# Substitutions at a nanobody interface with a lipid transfer protein

The target was the phosphatidylglycerol/phosphatidylinositol transfer protein of *Kluyveromyces lactis*.

Target sequence: NKPIPGDSPLLQCDVDQSQSLDVTQVNLVPNPPQRGENLTIAAAGVLQTTIEEGAYIDIEVRLGYIKLISQTYDLCEQLEENDIDGLKCPIEEGVYELNKIVEIPSEVPPGKYSVIARAYNVDDEQITCLTGEVIFPAY

Starting nanobody (VHH), numbered sequentially along the chain: QLQLVESGGGLVQAGGSMRLSCAASGSISDDFMGWHRQAPGKQRELVAAIYGGDTLYDDSVKGRFTISRDNTKNTVYLQMNSLKVEDTAVYYCARMYFDGINLGYYWGQGTQVTVSS

All structures and changes in binding described here were computed, and none was measured.

## CDR3 and the target surface around Asn82 and Pro105

Round 1 introduced I101Y and Y105N into CDR3, and predicted binding was far weaker than for the starting design, which remained the baseline. Binder Ile101 had rested against target Asn82 and Ile84, while binder Tyr105 lay over target Pro105 and Glu107. The variant could not be placed reliably on the target, and either the larger residue at 101 or the lost ring at 105 could have been responsible.

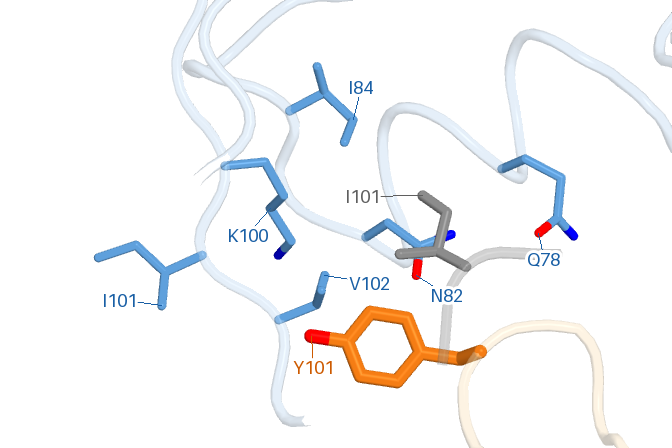
I101Y near target Asn82, Ile84 and Val102, with the old side chain in gray, the new one in orange and target residues in blue. Each close-up shows one of several predicted models, with close polar atoms joined by dashes; the description keeps to bonds found in a majority of the models.

In round 2, I101F alone was expected to reduce affinity sharply. Phenylalanine kept a hydrophobic group at the position facing target Asn82 and Ile84, yet no dependable complex emerged. The ring probably fitted this background less well than the smaller, branched isoleucine.

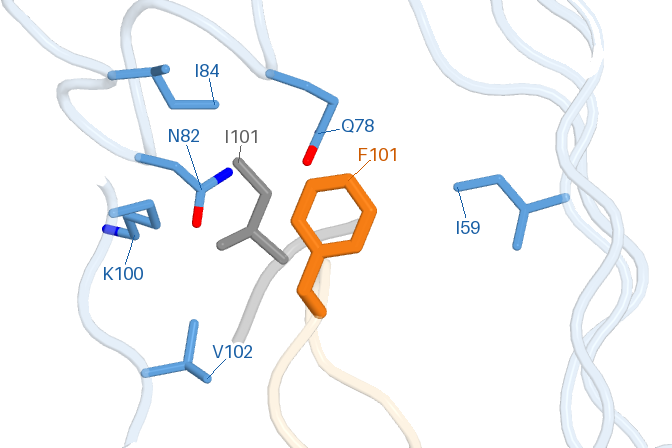
I101F beside target Gln78, Asn82, Ile84 and Val102.

Round 3 paired I101P with L103I, giving slightly weaker predicted binding. Binder Pro101 still touched target Asn82 but traded Ile84 for Val102, and binder Ile103 met target Pro105 as the leucine had. Elsewhere, binder His36 reached target Glu107, and binder Tyr51 left target Leu68 for Ile66 and a hydrogen bond to the Lys67 backbone. Binder Met96 and Phe98 lost target Ile69 and Ile59, respectively, so the lost hydrophobic contact may have narrowly outweighed the gains.

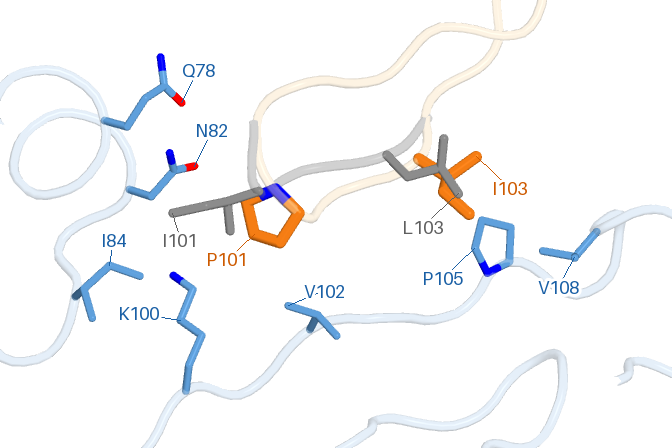
I101P and L103I with target Asn82, Ile84, Val102 and Pro105.

With M96W and N102T in round 4, predicted binding became much weaker. In the baseline, binder Met96 touched target Ile69 and binder Asn102 hydrogen-bonded to target Asn82. A bulky indole might crowd the site of the flexible methionine, and threonine might fall short of the hydrogen bond, but the modelled complex was too uncertain to show either effect.

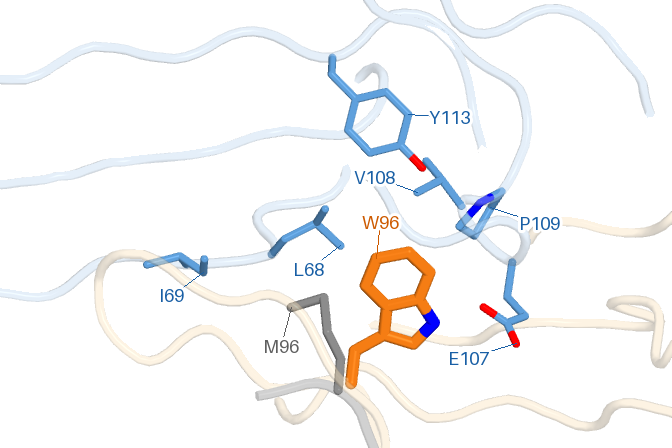
M96W among target Leu68, Ile69, Val108 and Pro109.

N102Y, the only substitution in round 5, was expected to reduce affinity greatly. It removed the binder amide that had bonded to target Asn82 and left the nanobody without a well-defined position. Losing that bond or having to accommodate a large ring could each explain the result.

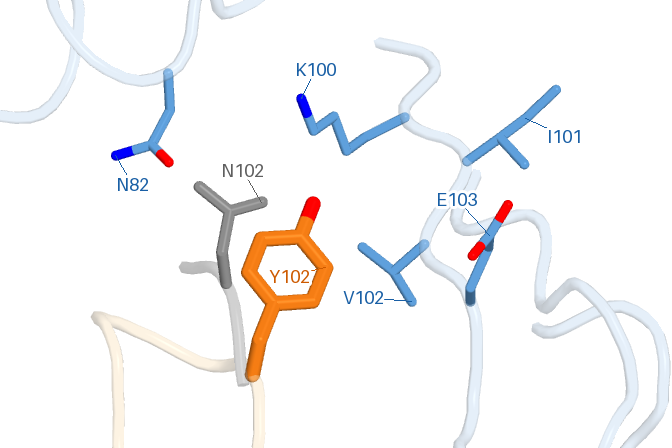
N102Y near target Asn82, Lys100, Val102 and Glu103.

## The CDR loops and the target segment from Ile59 to Tyr73

Round 6 combined M33I in CDR1, Y51F in CDR2 and D99E in CDR3, and predicted binding was weaker. Binder Met33 had made no consistent target contact, whereas Tyr51 leaned on target Lys67 and Leu68, and binder Asp99 shared a backbone hydrogen bond with target Gln78. The substitutions were chemically conservative, but the complex became uncertain, and the old contacts did not reveal why.

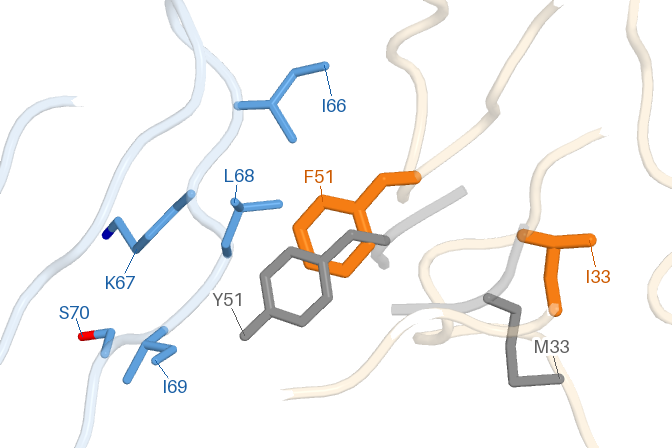
Y51F and M33I with target Ile66, Lys67, Leu68 and Ile69.

Round 7 tested M96V, F98R and G100Y, which together made predicted binding far weaker. Binder Phe98 had nestled among target Ile59, Ile69 and Tyr73, with a backbone hydrogen bond to the last. Binder Met96 also touched target Ile69, and binder Gly100 grazed target Ile59, Tyr73 and Gln78. No reliable arrangement was found. Placing a charge in this hydrophobic patch was a plausible cause, as were shortening residue 96 and replacing a flexible glycine.

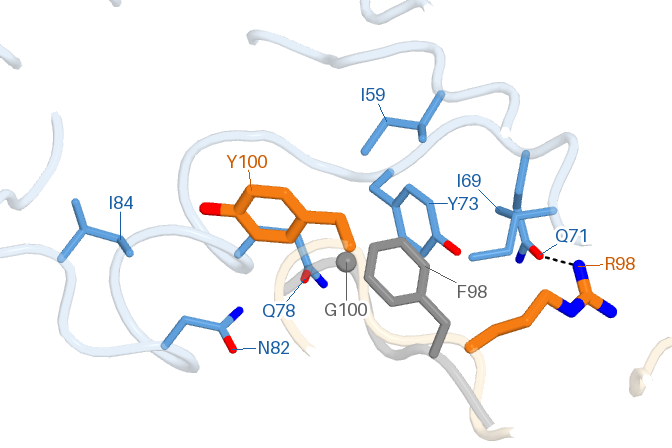
F98R and G100Y near target Ile59, Ile69, Tyr73 and Gln78.

## CDR3 along the target stretch from Lys100 to Pro109

The round 8 substitutions, I101F and L103P, were expected to reduce affinity substantially. The baseline contacts of binder Ile101 with target Asn82 and Ile84, and of binder Leu103 with target Pro105, gave way to an ill-defined complex. Proline may have distorted the loop, although I101F alone had already produced a large predicted loss.

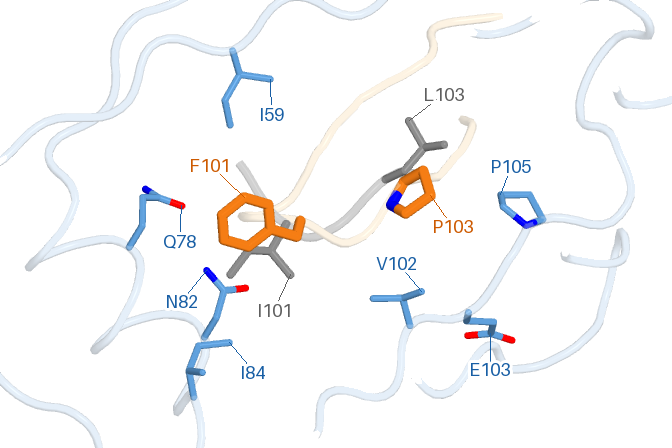
I101F and L103P with target Asn82, Ile84, Val102 and Pro105.

In round 9, D99K, I101F and Y105F left predicted binding essentially unchanged, and the baseline was kept. Binder Lys99 only brushed target Asn82 and lacked the backbone bond to Gln78. Binder Phe101 settled against target Ile84, Lys100 and Val102, while binder Phe105 preserved the contacts with target Pro105 and Glu107. Binder Met96 also shifted from target Ile69 to Pro109. Comparison with round 2 suggested that D99K, Y105F or both compensated for the phenylalanine at 101.

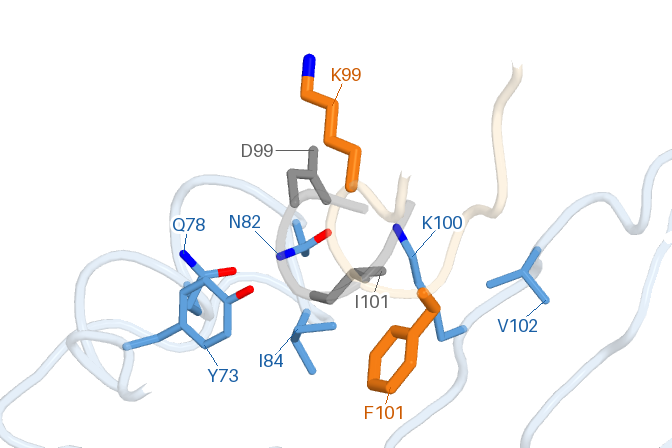
I101F and D99K beside target Gln78, Asn82, Ile84, Lys100 and Val102.

For M96F, I101S and G104N in round 10, predicted binding was much weaker. Serine removed most of the nonpolar surface that had met target Asn82 and Ile84, and phenylalanine put a rigid ring at the position facing target Ile69. Asparagine replaced a binder glycine that had only skimmed target Pro105. Without a trustworthy complex, these effects could not be separated.

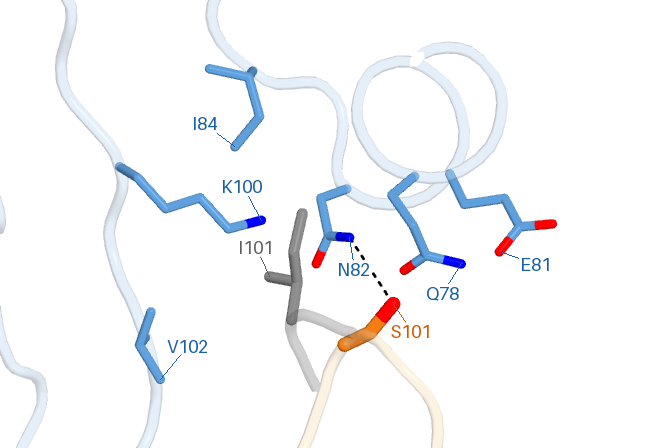
I101S near target Gln78, Glu81, Asn82 and Ile84.

## The CDR2 and CDR3 sides of the interface

Round 11 brought together T55V and I101H and was expected to reduce affinity markedly. Binder Thr55 had lain at the fringe of target Tyr65 and Ile66, and the variant had no clear placement. Histidine may have been a poor substitute for isoleucine beside target Asn82 and Ile84, though a cost from T55V could not be excluded.

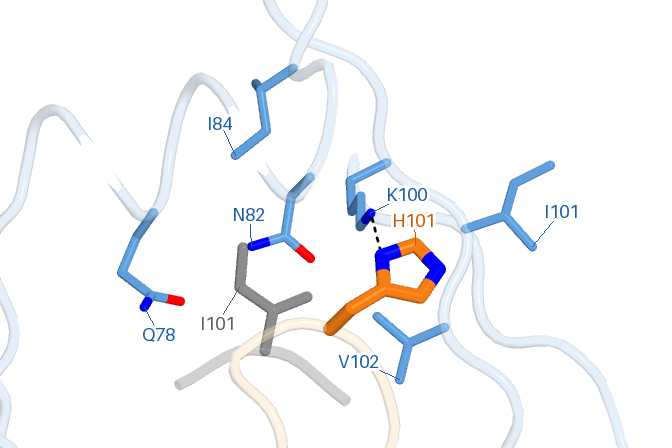
I101H with target Asn82, Ile84, Lys100 and Val102.

After D54L and L103M in round 12, predicted binding was far weaker. Binder Asp54 had contacted target Ile66, and binder Leu103 had contacted target Pro105. Both replacements seemed chemically compatible with those nonpolar partners, yet the nanobody's position became doubtful. The contacts did not explain this result.

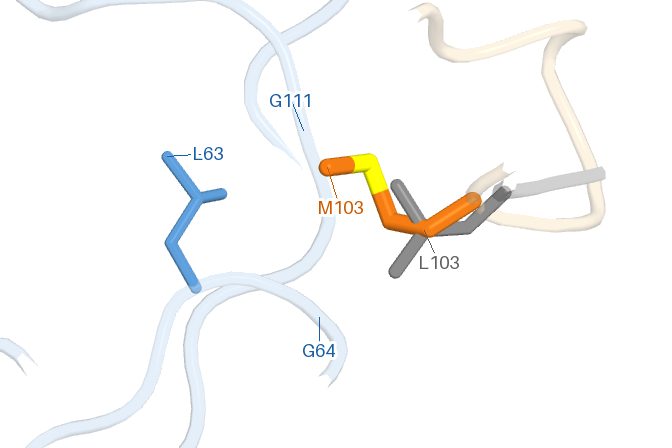
L103M with target Leu63, Gly64 and Gly111, the old binder being superimposed on the new pose.

Y51D and Y105D, tested in round 13, were expected to reduce affinity severely. The binder tyrosines had covered target Lys67 and Leu68 on one side and Pro105 and Glu107 on the other. No convincing complex formed with the aspartates. Their short side chains probably covered less surface, and binder Asp105 may have been repelled by target Glu107.

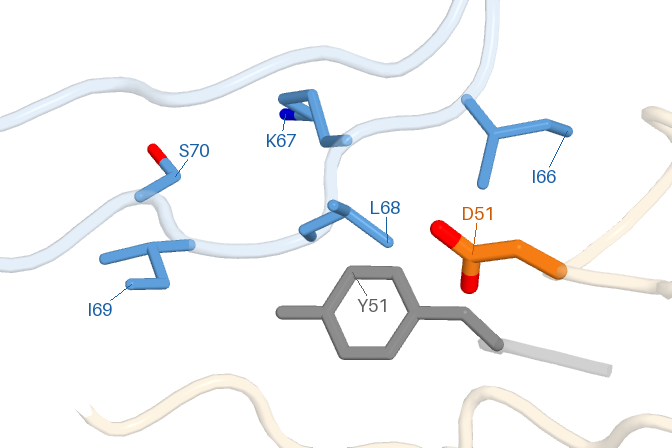
Y51D beside target Ile66, Lys67 and Leu68.

Round 14 changed the same positions with Y51K and Y105F, and predicted binding was far stronger. Binder Lys51 lay against target Ile66 and Leu68, presumably using its long hydrocarbon stem, where the tyrosine had met Lys67 and Leu68. Binder Phe105 retained target Pro105 and Glu107, suggesting that those contacts did not need the hydroxyl, while binder Met96 lost target Ile69. Y105F had also been present in the compensated variant of round 9, but neither substitution was tested alone, and the contacts did not account for so large a gain. Both entered the new baseline.

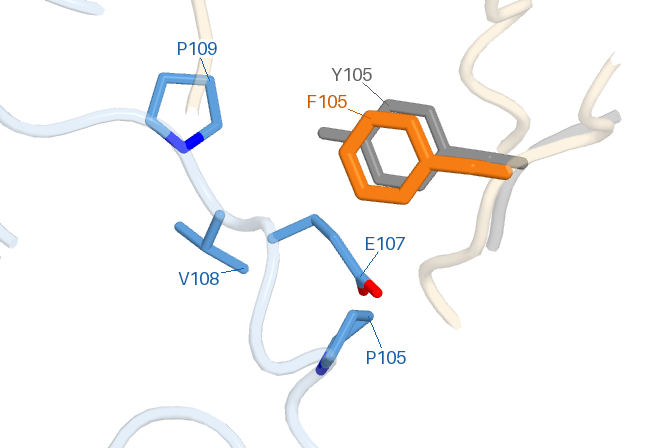
Y105F with target Pro105, Glu107, Val108 and Pro109.

## CDR3 against target Val102 and Pro105

In round 15, I101P was expected to enhance affinity slightly, and it was carried forward. Binder Ile101 had by then been touching target Asn82, Lys100 and Val102, and proline kept Asn82 and Val102. Binder Lys51 gained contact with target Lys67, including a hydrogen bond to its backbone, and binder Phe32 reached target Ile66. In exchange, binder Phe98 lost target Ile59 and Tyr73, and binder Asp99 lost its backbone bond to target Gln78. Proline may have steadied a somewhat different loop shape, for a small net benefit in this background.

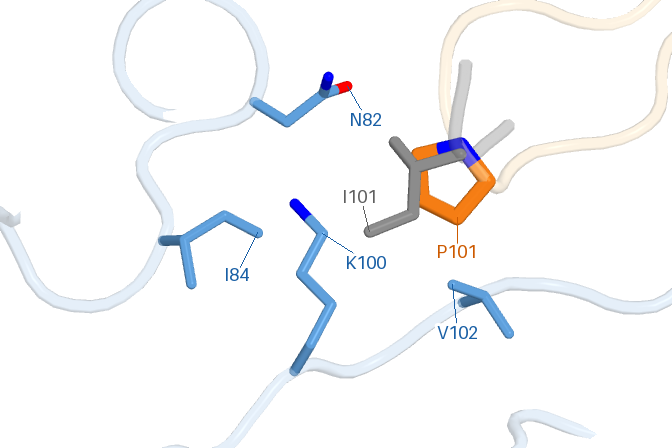
I101P near target Asn82, Ile84, Lys100 and Val102.

Round 16 made the single substitution F105N, and predicted binding became far weaker. The ring that had covered target Pro105 and Glu107 was gone, and the complex could no longer be modelled with confidence. Aromatic rings stack well against proline, and a small polar amide probably could not fill that role. Binder Phe105 was retained.

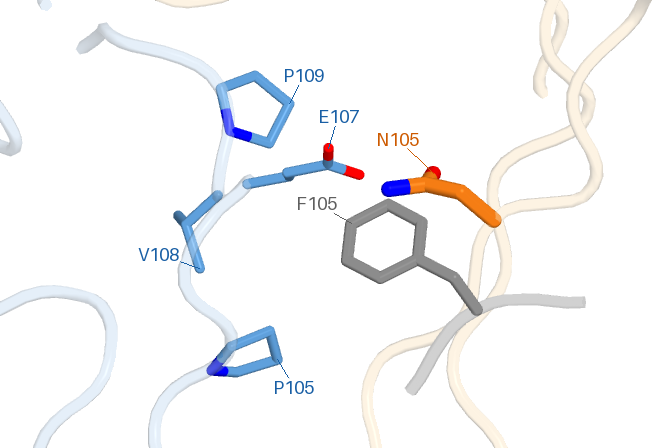
F105N beside target Pro105, Glu107 and Pro109.

Together, D30N, D99R and L103I in round 17 were expected to enhance affinity, and all joined the baseline. Binder residue 30, in CDR1, had no persistent target contact before or after, and binder Arg99 only grazed target Asn82, as the aspartate had. Binder Ile103 kept the leucine's contacts with target Pro105 and Val108, while binder Asn102 newly touched target Val102. These small differences did not identify a cause. Removing negative charge may have suited a target that is acidic overall, or isoleucine may have adjusted the loop.

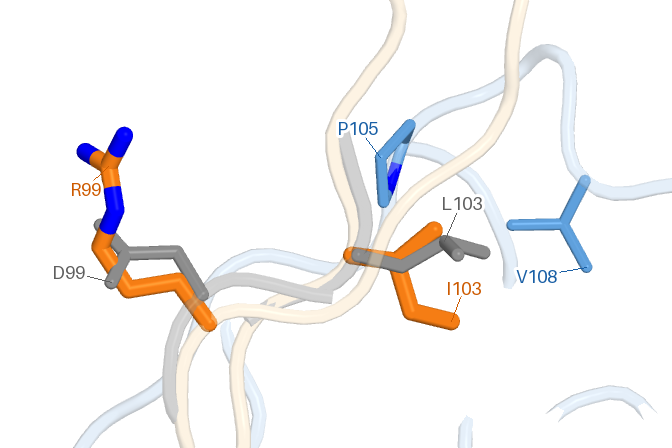
L103I and D99R with target Pro105 and Val108.

Round 18 introduced L56F, F98V and N102M, and predicted binding was much weaker, leaving the baseline in place. Binder Leu56 had met target Leu63, binder Phe98 had sat among target Val61, Leu68 and Ile69, and binder Asn102 had touched target Val102. The variant's placement was unreliable. Valine may have left the hydrophobic site underfilled, but the larger residues at 56 and 102 could also have contributed.

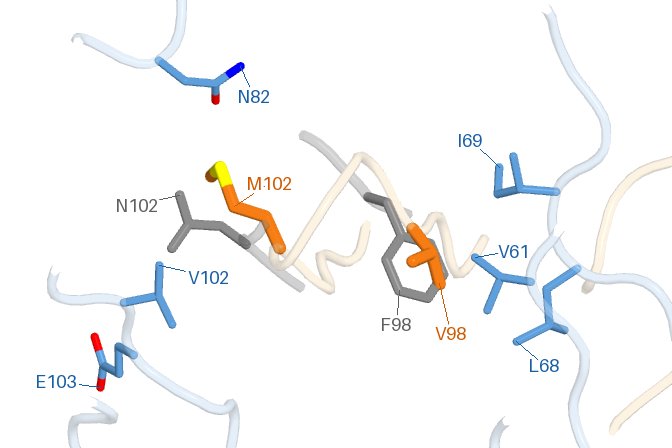
F98V and N102M near target Val61, Leu68, Ile69 and Val102.

## The whole interface

The best design was the round 17 baseline, carrying D30N, Y51K, D99R, I101P, L103I and Y105F. Its predicted binding was far stronger than that of the starting nanobody, and its interface was modelled with confidence.

Final sequence: QLQLVESGGGLVQAGGSMRLSCAASGSISNDFMGWHRQAPGKQRELVAAIKGGDTLYDDSVKGRFTISRDNTKNTVYLQMNSLKVEDTAVYYCARMYFRGPNIGFYWGQGTQVTVSS

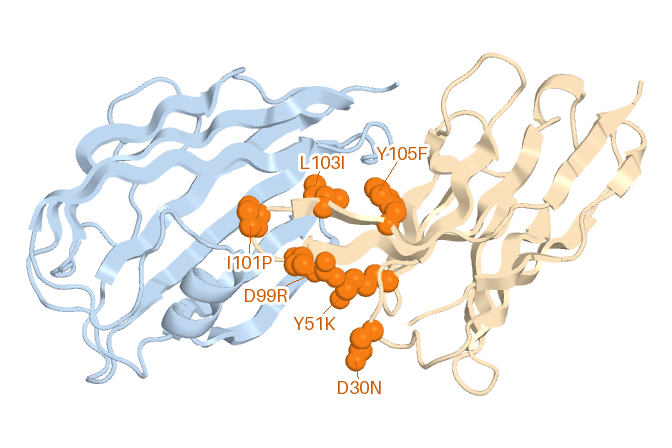
The final complex, with the target in pale blue, the binder in pale orange and the side chains that differ from the start as orange spheres.

The predictions favored a binder that covered two largely nonpolar stretches of the target. Along the first, binder Phe98 met target Val61, Leu68 and Ile69, supported by binder Phe32, Leu56 and Met96. At binder position 51, lysine lay along target Ile66 to Leu68 and hydrogen-bonded to the backbone, suggesting a place for a long side chain with a donor at its tip.

Along the second stretch, from target Lys100 to Pro109, the clearest preference was for an aromatic ring at binder position 105, with phenylalanine in the best design. The predictions also favored compact, nonpolar proline or isoleucine at 101, asparagine at 102, and branched isoleucine or leucine at 103. The binder framework completed the surface, with Arg44 and Trp107 against target Glu107, and binder Glu45 and Leu46 against target Tyr139. Less negative charge at binder positions 30 and 99 accompanied a predicted gain, although its contribution was not isolated.

The predictions argued most directly against asparagine at binder position 105, tyrosine at 102 and, without compensating changes, phenylalanine at 101. Every variant that replaced binder Met96 or Phe98 also had much weaker predicted binding. Those variants all carried other substitutions, so the case for keeping both residues was consistent but indirect.